Designing a minibinder against an HtaA domain-containing protein

The target is an HtaA domain-containing protein from Microbacterium, possibly just one domain of it.

Target sequence: MNPPRFDARADLGFAWSVKDSFLQYIRSMPDGSIRWGEGASVTRDGQFYFPLTSVSRTPAGLDLQFGGEVRFIAHRGLLAVTLGSPLIRVTRDTAILINGIDGARDELCQIDLPAQTHDDDVLMWLDAPANLTAAGSEMFAGTYAVNEVMAPVTIRIPLGQDAPVPAGTTTLADV

Its binding site consists largely of loops, which a 63-residue minibinder meets with two helices.

Starting binder: MKKKKMSLEEAIEVLLEMKKNGYKGLSKIIAFIIKNDGTGLEVFIEDNKIIFRTEDGEELIVD

Co-folded model of the target and the binder:
């Protein structure tokens, strides 16, 4: 009873195409399949879009919970990758993208957050660089090495909503 | 001269059977295939081993 309330908006979430070479490989296979659901969608530019479901404060910053699921399958399941219920844990000017499929907490990418921008009531990090972690490399069956450059991440969250943080934060309110 | 070229699809069928029989090491093989897609990757069988070879002469031998 009484979960945190958050007004859902289609323009709040994060966009990520994972890795262009990976998508090209899957699409080139006769049995290649990319499916999305559970609220995930695809942007006009071909990025997967995961809707924001909650923002919560942590001692070190913010936890950004998203919905949605994307599945990549080829070679009759010998290649099977699923990203679902992603969590982005923000600490100052960095973040970690976490795969939450089936309740997991696998760290996929380290994200270097650029300077924040905003448009009206939306705070954004645009095209943030993302680099693969060891657990992320294992998720891709070792196709990409640890620290491999992945597609950039774009994050859109409410400006000032659930954003109060302890002293030393990097929020817009700290200017 | 003992080399027999095979398609990627034929190699995948063999790998699927190996997985069914408990082979460990498929992730390395799949990673090699994906990483070298579009670079002239050839697959052949020699002495009952599947060999993946790039244009640059790198080989991954499946035994």
């Amino acid at each position: 009873m009484n979960p945190p309330r958050f007004d859902a908006r289609a323009d709040l979430g994060f966009a990520w195409s994972v890795k262009d070479s990976f998508l090209q490989y899957i699409r080139s296979m006769p049995d290649g399949s990319i499916r999305w659901g559970e609220g995930a969608s695809v942007t006009r530019d071909g990025q997967f879009y995961f809707p924001l479901t909650s923002v919560s404060r942590t001692p070190a910053g913010l936890d950004l919970q998203f919905g949605g699921e994307v599945r990549f399958i080829a070679h009759r399941g010998l290649l099977a990758v699923t990203l679902g219920s992603p969590l982005i844990r923000v600490t100052r000017d960095t973040a970690i993208l976490i795969n939450g499929i089936d309740g997991a907490r696998d760290e996929l990418c380290q994200i270097d957050l650029p300077a924040q921008t905003h448009d009206d009531d939306v705070l954004m990090w645009l095209d943030a660089p993302a680099n693969l972690t060891a657990a992320g490399s294992e998720m891709f069956a070792g196709t990409y090495a640890v620290n491999e450059v992945m597609a950039p991440v774009t994050i859109r969250i409410p400006l000032g909503q659930d954003a109060p943080v302890p002293a030393g934060t990097t929020t817009l309110a700290d200017v | 001269m003992k080399k027999k070229k095979m398609s990627l699809e034929e190699a995948i069928e063999v790998l699927l059977e190996m997985k069914k029989n408990g082979y460990k090491g498929l992730s390395k093989i799949i990673a090699f295939i994906i990483k070298n897609d579009g670079t002239g990757l050839e697959v052949f069988i020699e002495d009952n081993k599947i060999i993946f070879r790039t244009e640059d002469g790198e080989e991954l031998i499946v035994d």

Initially, binder helix 1 lies against target His75, Arg76 and Leu78, while helix 2 meets target Tyr25, Leu78, Leu79 and Thr143. Every structure and binding outcome here is computed, not measured. Each step mutates the current lead, the best binder so far.

1. Q: How would you characterise the effect of L8F/S27N? A: Strongly favourable, by prediction. Binder Phe8 and Asn27 rest against target His75 and Ala141 respectively, which their predecessors only grazed. Closer packing on both helices may outweigh looser contact with target Tyr25, though neither mutation is tested alone. This becomes the current lead.

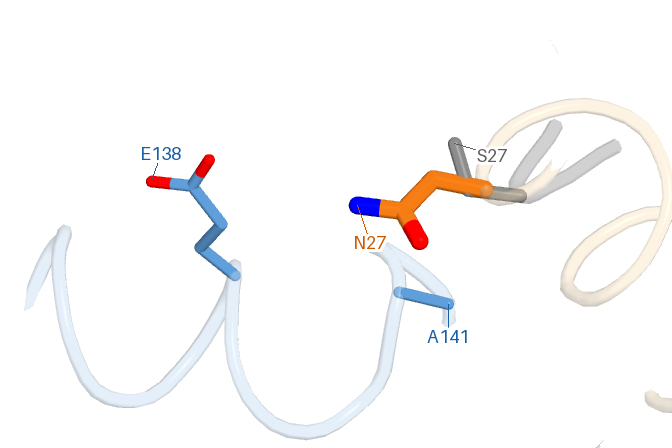
S27N is shown near target Glu138 and Ala141, with the old side chain gray, the new one orange and target residues blue. Each close-up shows one of several predicted models, with close polar atoms joined by dashes; the text follows the consensus of the predictions, so the two can differ.

2. Q: Imagine the current lead with I12T/I30L/I33Y: how would affinity compare? A: Predicted affinity is much lower. Beforehand, binder Ile12 touches target His75, binder Ile30 meets target Leu78 and Ala141, and binder Ile33 is peripheral. The variant has no reliable placement, so disrupted nonpolar packing is only a guess. It is dropped.

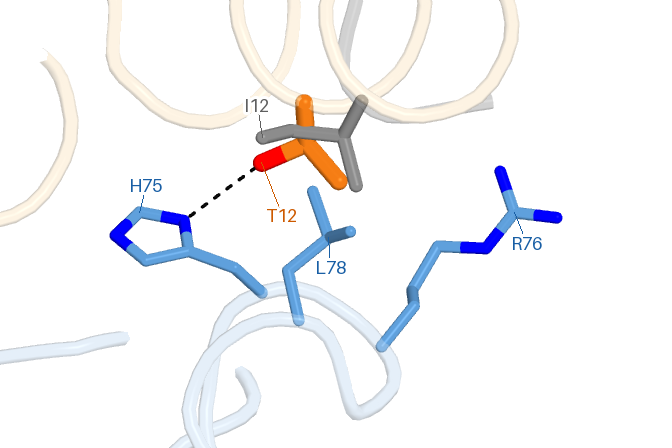
I12T is shown with target His75, Arg76 and Leu78.

3. Q: What verdict describes the consequence of L15V/A31V? A: Decline, predicted to be large. Valine shortens binder Leu15, which touches target Leu78, and enlarges binder Ala31 beside the target's Ala141–Thr143 loop. A gap or crowding could result, but the bound arrangement is too uncertain to tell. The current lead stays.

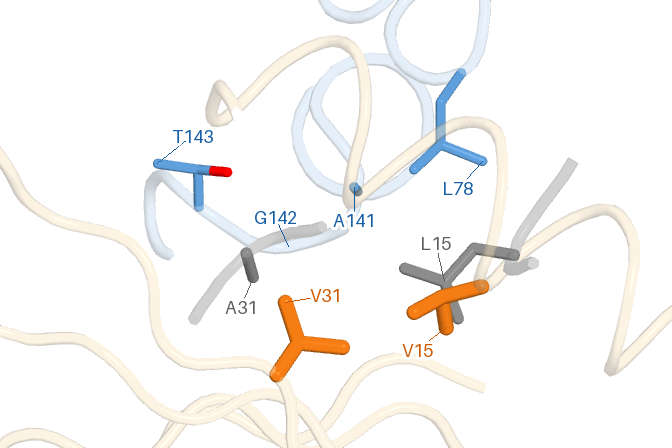
A31V/L15V is laid onto the earlier design's pose beside target Leu78, Ala141, Gly142 and Thr143.

4. Q: Does E13F/A31G/G38S improve complementarity? A: No, predicted binding worsens. Binder Glu13 forms a salt bridge with target Arg76, whereas uncharged phenylalanine finds no lasting partner. Binder positions 31 and 38 remain marginal contacts, making the lost charge pair a plausible cause, although glycine may also destabilise helix 2. None is kept.

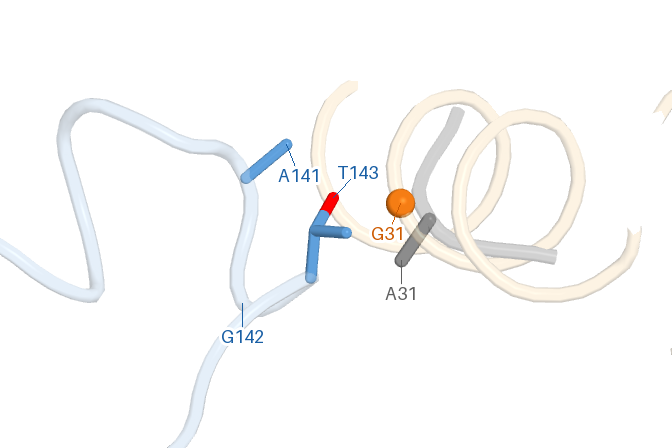
A31G is shown with target Ala141, Gly142 and Thr143.

5. Q: What does K35Q/D37N do to binding? A: It strengthens predicted binding. Binder Gln35 keeps lysine's packing against target Thr143, and its amide adds a hydrogen bond to that residue's backbone. Binder loop position 37 still only brushes target Tyr25 and Met29. The new bond may explain the gain, but the mutations arrive together, and both join the current lead.

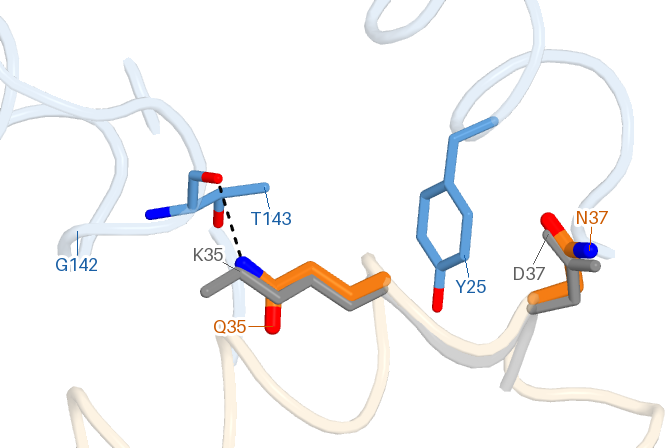
K35Q/D37N is shown with target Tyr25, Gly142 and Thr143.

6. Q: How would you characterise L16V/K19Q/I34A? A: Strongly unfavourable, by prediction. Binder Ile34 spans target Tyr25, Leu79 and Thr143, but alanine reaches only the tyrosine. Binder Val16 retains leucine's partners and binder Gln19 gains target Leu78, so lost packing along helix 2 is a reasonable suspect. The current lead stands.

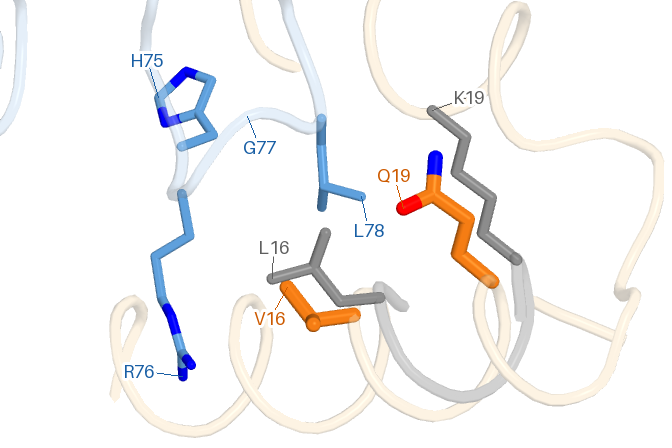
L16V/K19Q is shown with target His75, Arg76, Gly77 and Leu78.

7. Q: Imagine a version differing only by F8W/L16Y: how would affinity compare? A: It is predicted to be far lower. Binder position 8 loses target His75, and position 16 loses target Arg76 while keeping Leu78. The larger side chains apparently fit this loop poorly, and both are discarded.

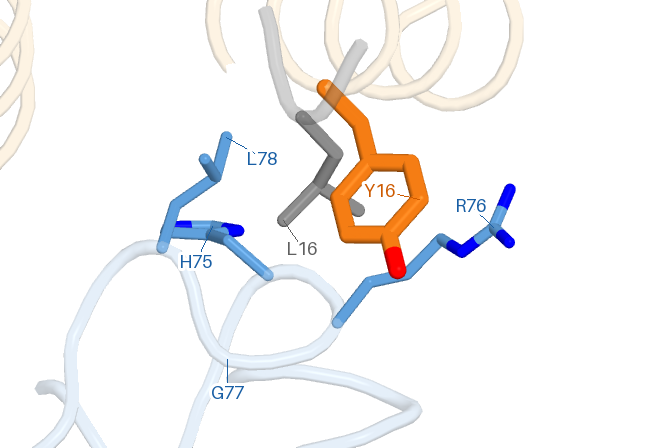
L16Y is shown with target His75, Arg76, Gly77 and Leu78.

8. Q: What follows from E13D/N37Q? A: Decline, as computed. Binder Asp13 preserves the salt bridge to target Arg76 but loses glutamate's packing, and binder Gln37 merely skims target Tyr25. Binder Glu9 also pairs with that arginine now, suggesting that charge pairing alone is insufficient. Neither mutation is retained.

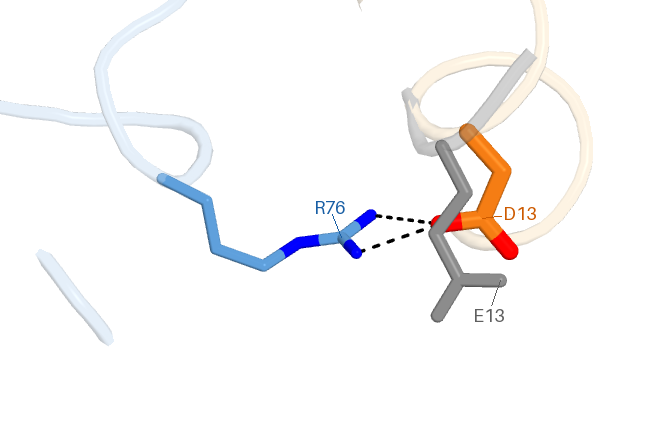
E13D is shown with target Arg76.

9. Q: Does L16W/I34L improve the fit? A: No, predicted binding worsens greatly. Binder Trp16 trades target Arg76 for Gly77 while keeping Leu78, and binder Leu34 has the same partners as isoleucine. Losing the arginine contact may matter, though altered shape at position 34 could too. The current lead is unchanged.

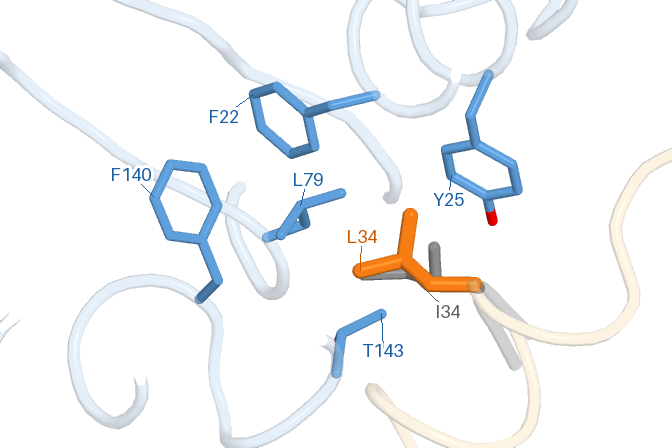
I34L is shown with target Phe22, Tyr25, Leu79, Phe140 and Thr143.

10. Q: What does L16T/N27D/I34V do? A: It weakens modelled binding. Small, polar Thr16 on the binder scarcely reaches target Arg76 and Leu78, and binder Val34 loses target Leu79. Binder Asp27 still meets target Ala141. Thinner hydrophobic packing is a plausible explanation, and the variant is set aside.

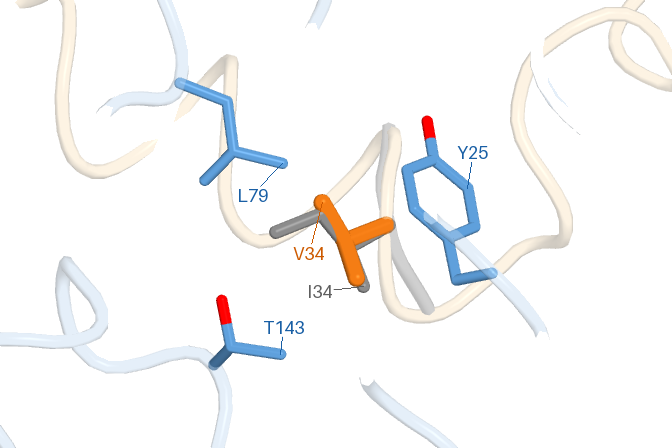
I34V is shown with target Tyr25, Leu79 and Thr143.

11. Q: How would you characterise I12A/L15V/K19E? A: The prediction is very unfavourable. Binder position 12 shifts from target His75 to Leu78, binder Val15 keeps that leucine, and binder Glu19 has no stable contact. Binder Gln35 also loses its hydrogen bond, hinting that the whole binder sits differently. Nothing carries forward.

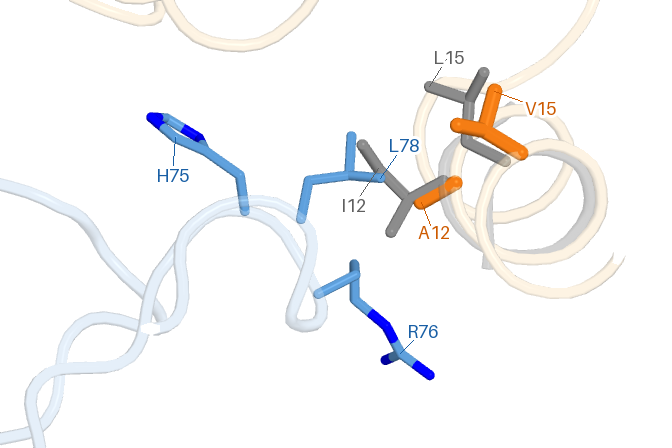
I12A/L15V is shown near target His75, Arg76 and Leu78, with the old binder laid onto the new pose.

12. Q: Imagine adding L26I/I29V/A31S: how would affinity compare? A: Predicted affinity is higher. Binder Ser31 settles against target Thr143, which alanine only grazed, so a small polar group may suit this loop. Binder Ile26 keeps the contact with target Leu78, and binder position 29 stays off the interface. Their contributions cannot be separated, and all three enter the current lead.

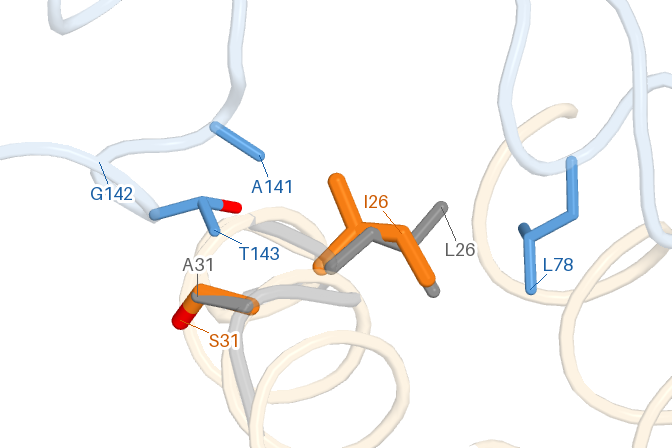
A31S/L26I is shown with target Leu78, Ala141, Gly142 and Thr143.

13. Q: Which word sums up L15M/L16Y/N27L? A: Decline, and a steep predicted one. Binder Leu15 and Leu16 normally cover target Leu78, while binder Asn27 meets target Ala141. The variant cannot be placed dependably, so contacts cannot identify the cause. The current lead remains.

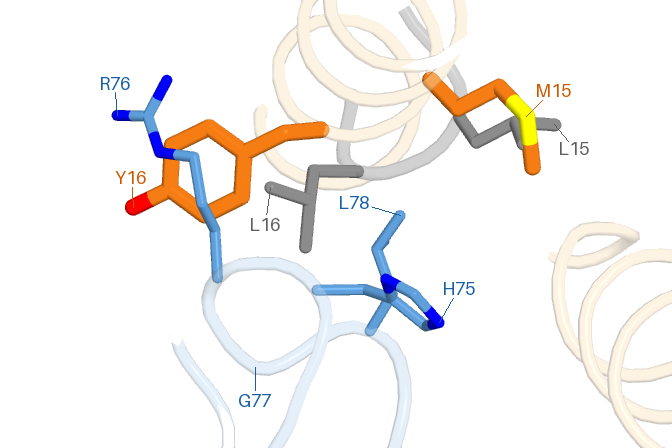
L16Y/L15M is shown with target His75, Arg76, Gly77 and Leu78.

14. Q: Does N27S/S31A improve complementarity? A: No, computed binding is far worse. Both binder positions revert to their starting residues: Ser27 still meets target Ala141, but Ala31 only skims target Thr143. This supports keeping asparagine and serine as a pair, although the modest contact changes hardly explain so large a drop.

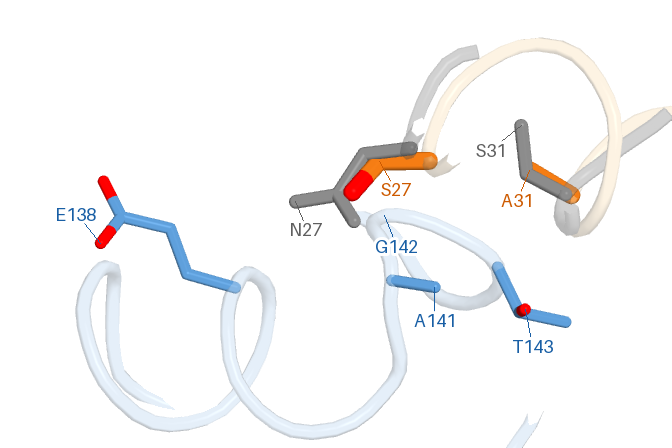
S31A/N27S is shown with target Glu138, Ala141, Gly142 and Thr143.

15. Q: What does L16I/I33H do to binding? A: It sharply weakens predicted binding. Isoleucine moves the branch point of the binder side chain facing target Arg76 and Leu78, while histidine adds polarity at the interface edge. Either might disturb the fit, but no trustworthy complex emerges. Both are dropped.

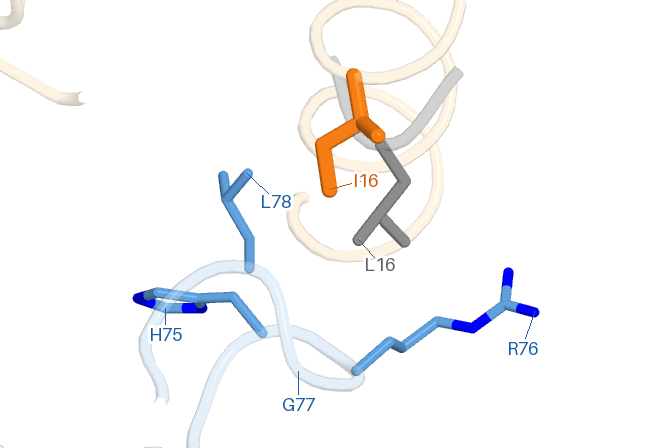
L16I is laid onto the earlier design's pose beside target His75, Arg76, Gly77 and Leu78.

16. Q: How would you characterise I34W/N37W? A: Neutral, with predicted binding about the same. Binder Trp34 adds target Phe22, Phe140 and Tyr144 to isoleucine's partners, and binder Trp37 lies against target Tyr25, Met29 and His75. At target Thr143, binder Gln35 loses its hydrogen bond, while binder Ser31 exchanges packing for one. Gains and losses may cancel, and the current lead stays.

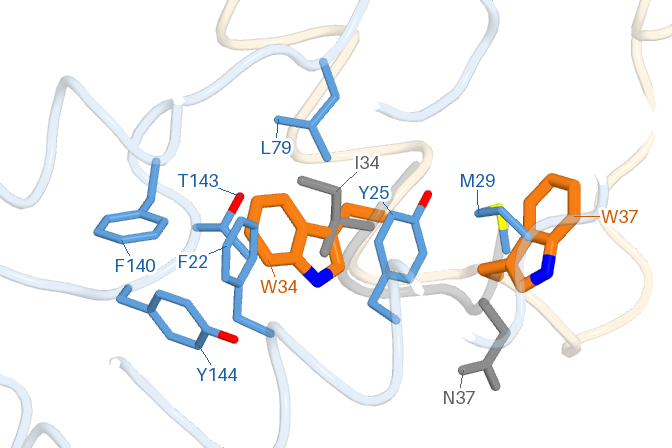
I34W/N37W is shown with target residues including Phe22, Tyr25, Met29, Phe140 and Tyr144.

17. Q: Imagine the current lead with I12V/S31I: how would affinity compare? A: It is expected to be lower. Binder Val12 touches target His75 and Arg76, and binder Ile31 touches target Gly142 and Thr143, but binder Gln35 loses its hydrogen bond. Extra bulk beside that loop may be responsible. Neither mutation is kept.

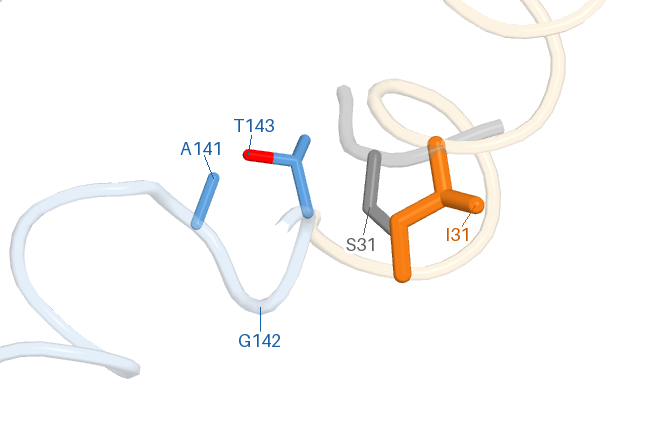
S31I is shown with target Ala141, Gly142 and Thr143.

The best design comes from step 12 and carries L8F/L26I/S27N/I29V/A31S/K35Q/D37N. Its interface is modelled with confidence, and it is predicted to bind far better than the start.

Final binder: MKKKKMSFEEAIEVLLEMKKNGYKGINKVISFIIQNNGTGLEVFIEDNKIIFRTEDGEELIVD

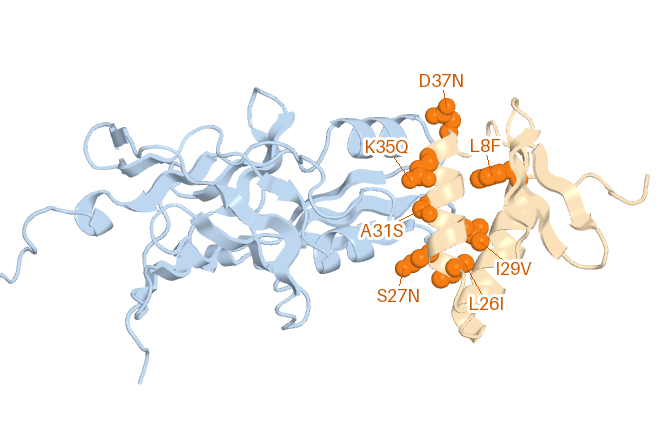
The final complex shows the target in pale blue and the binder in pale orange, with side chains that differ from the start as orange spheres.

What does this target want? The predictions favor nonpolar cover for target Leu78 from binder Leu15, Leu16, Ile26 and Ile30, and for target His75 from binder Phe8 and Ile12. They favor binder Glu13, long and acidic, against target Arg76, and binder Ile34 spanning target Tyr25, Leu79 and Thr143. Along the target's Ala141–Thr143 loop, they favor polar binder residues: Asn27, a small Ser31 and a hydrogen-bonding Gln35.

They disfavor replacing binder Leu16, shrinking Ile12, Leu15 or Ile34, and putting branched bulk at position 31, while tryptophans at 34 and 37 bring no net gain. Because every step combines mutations, each preference for a single position remains an inference.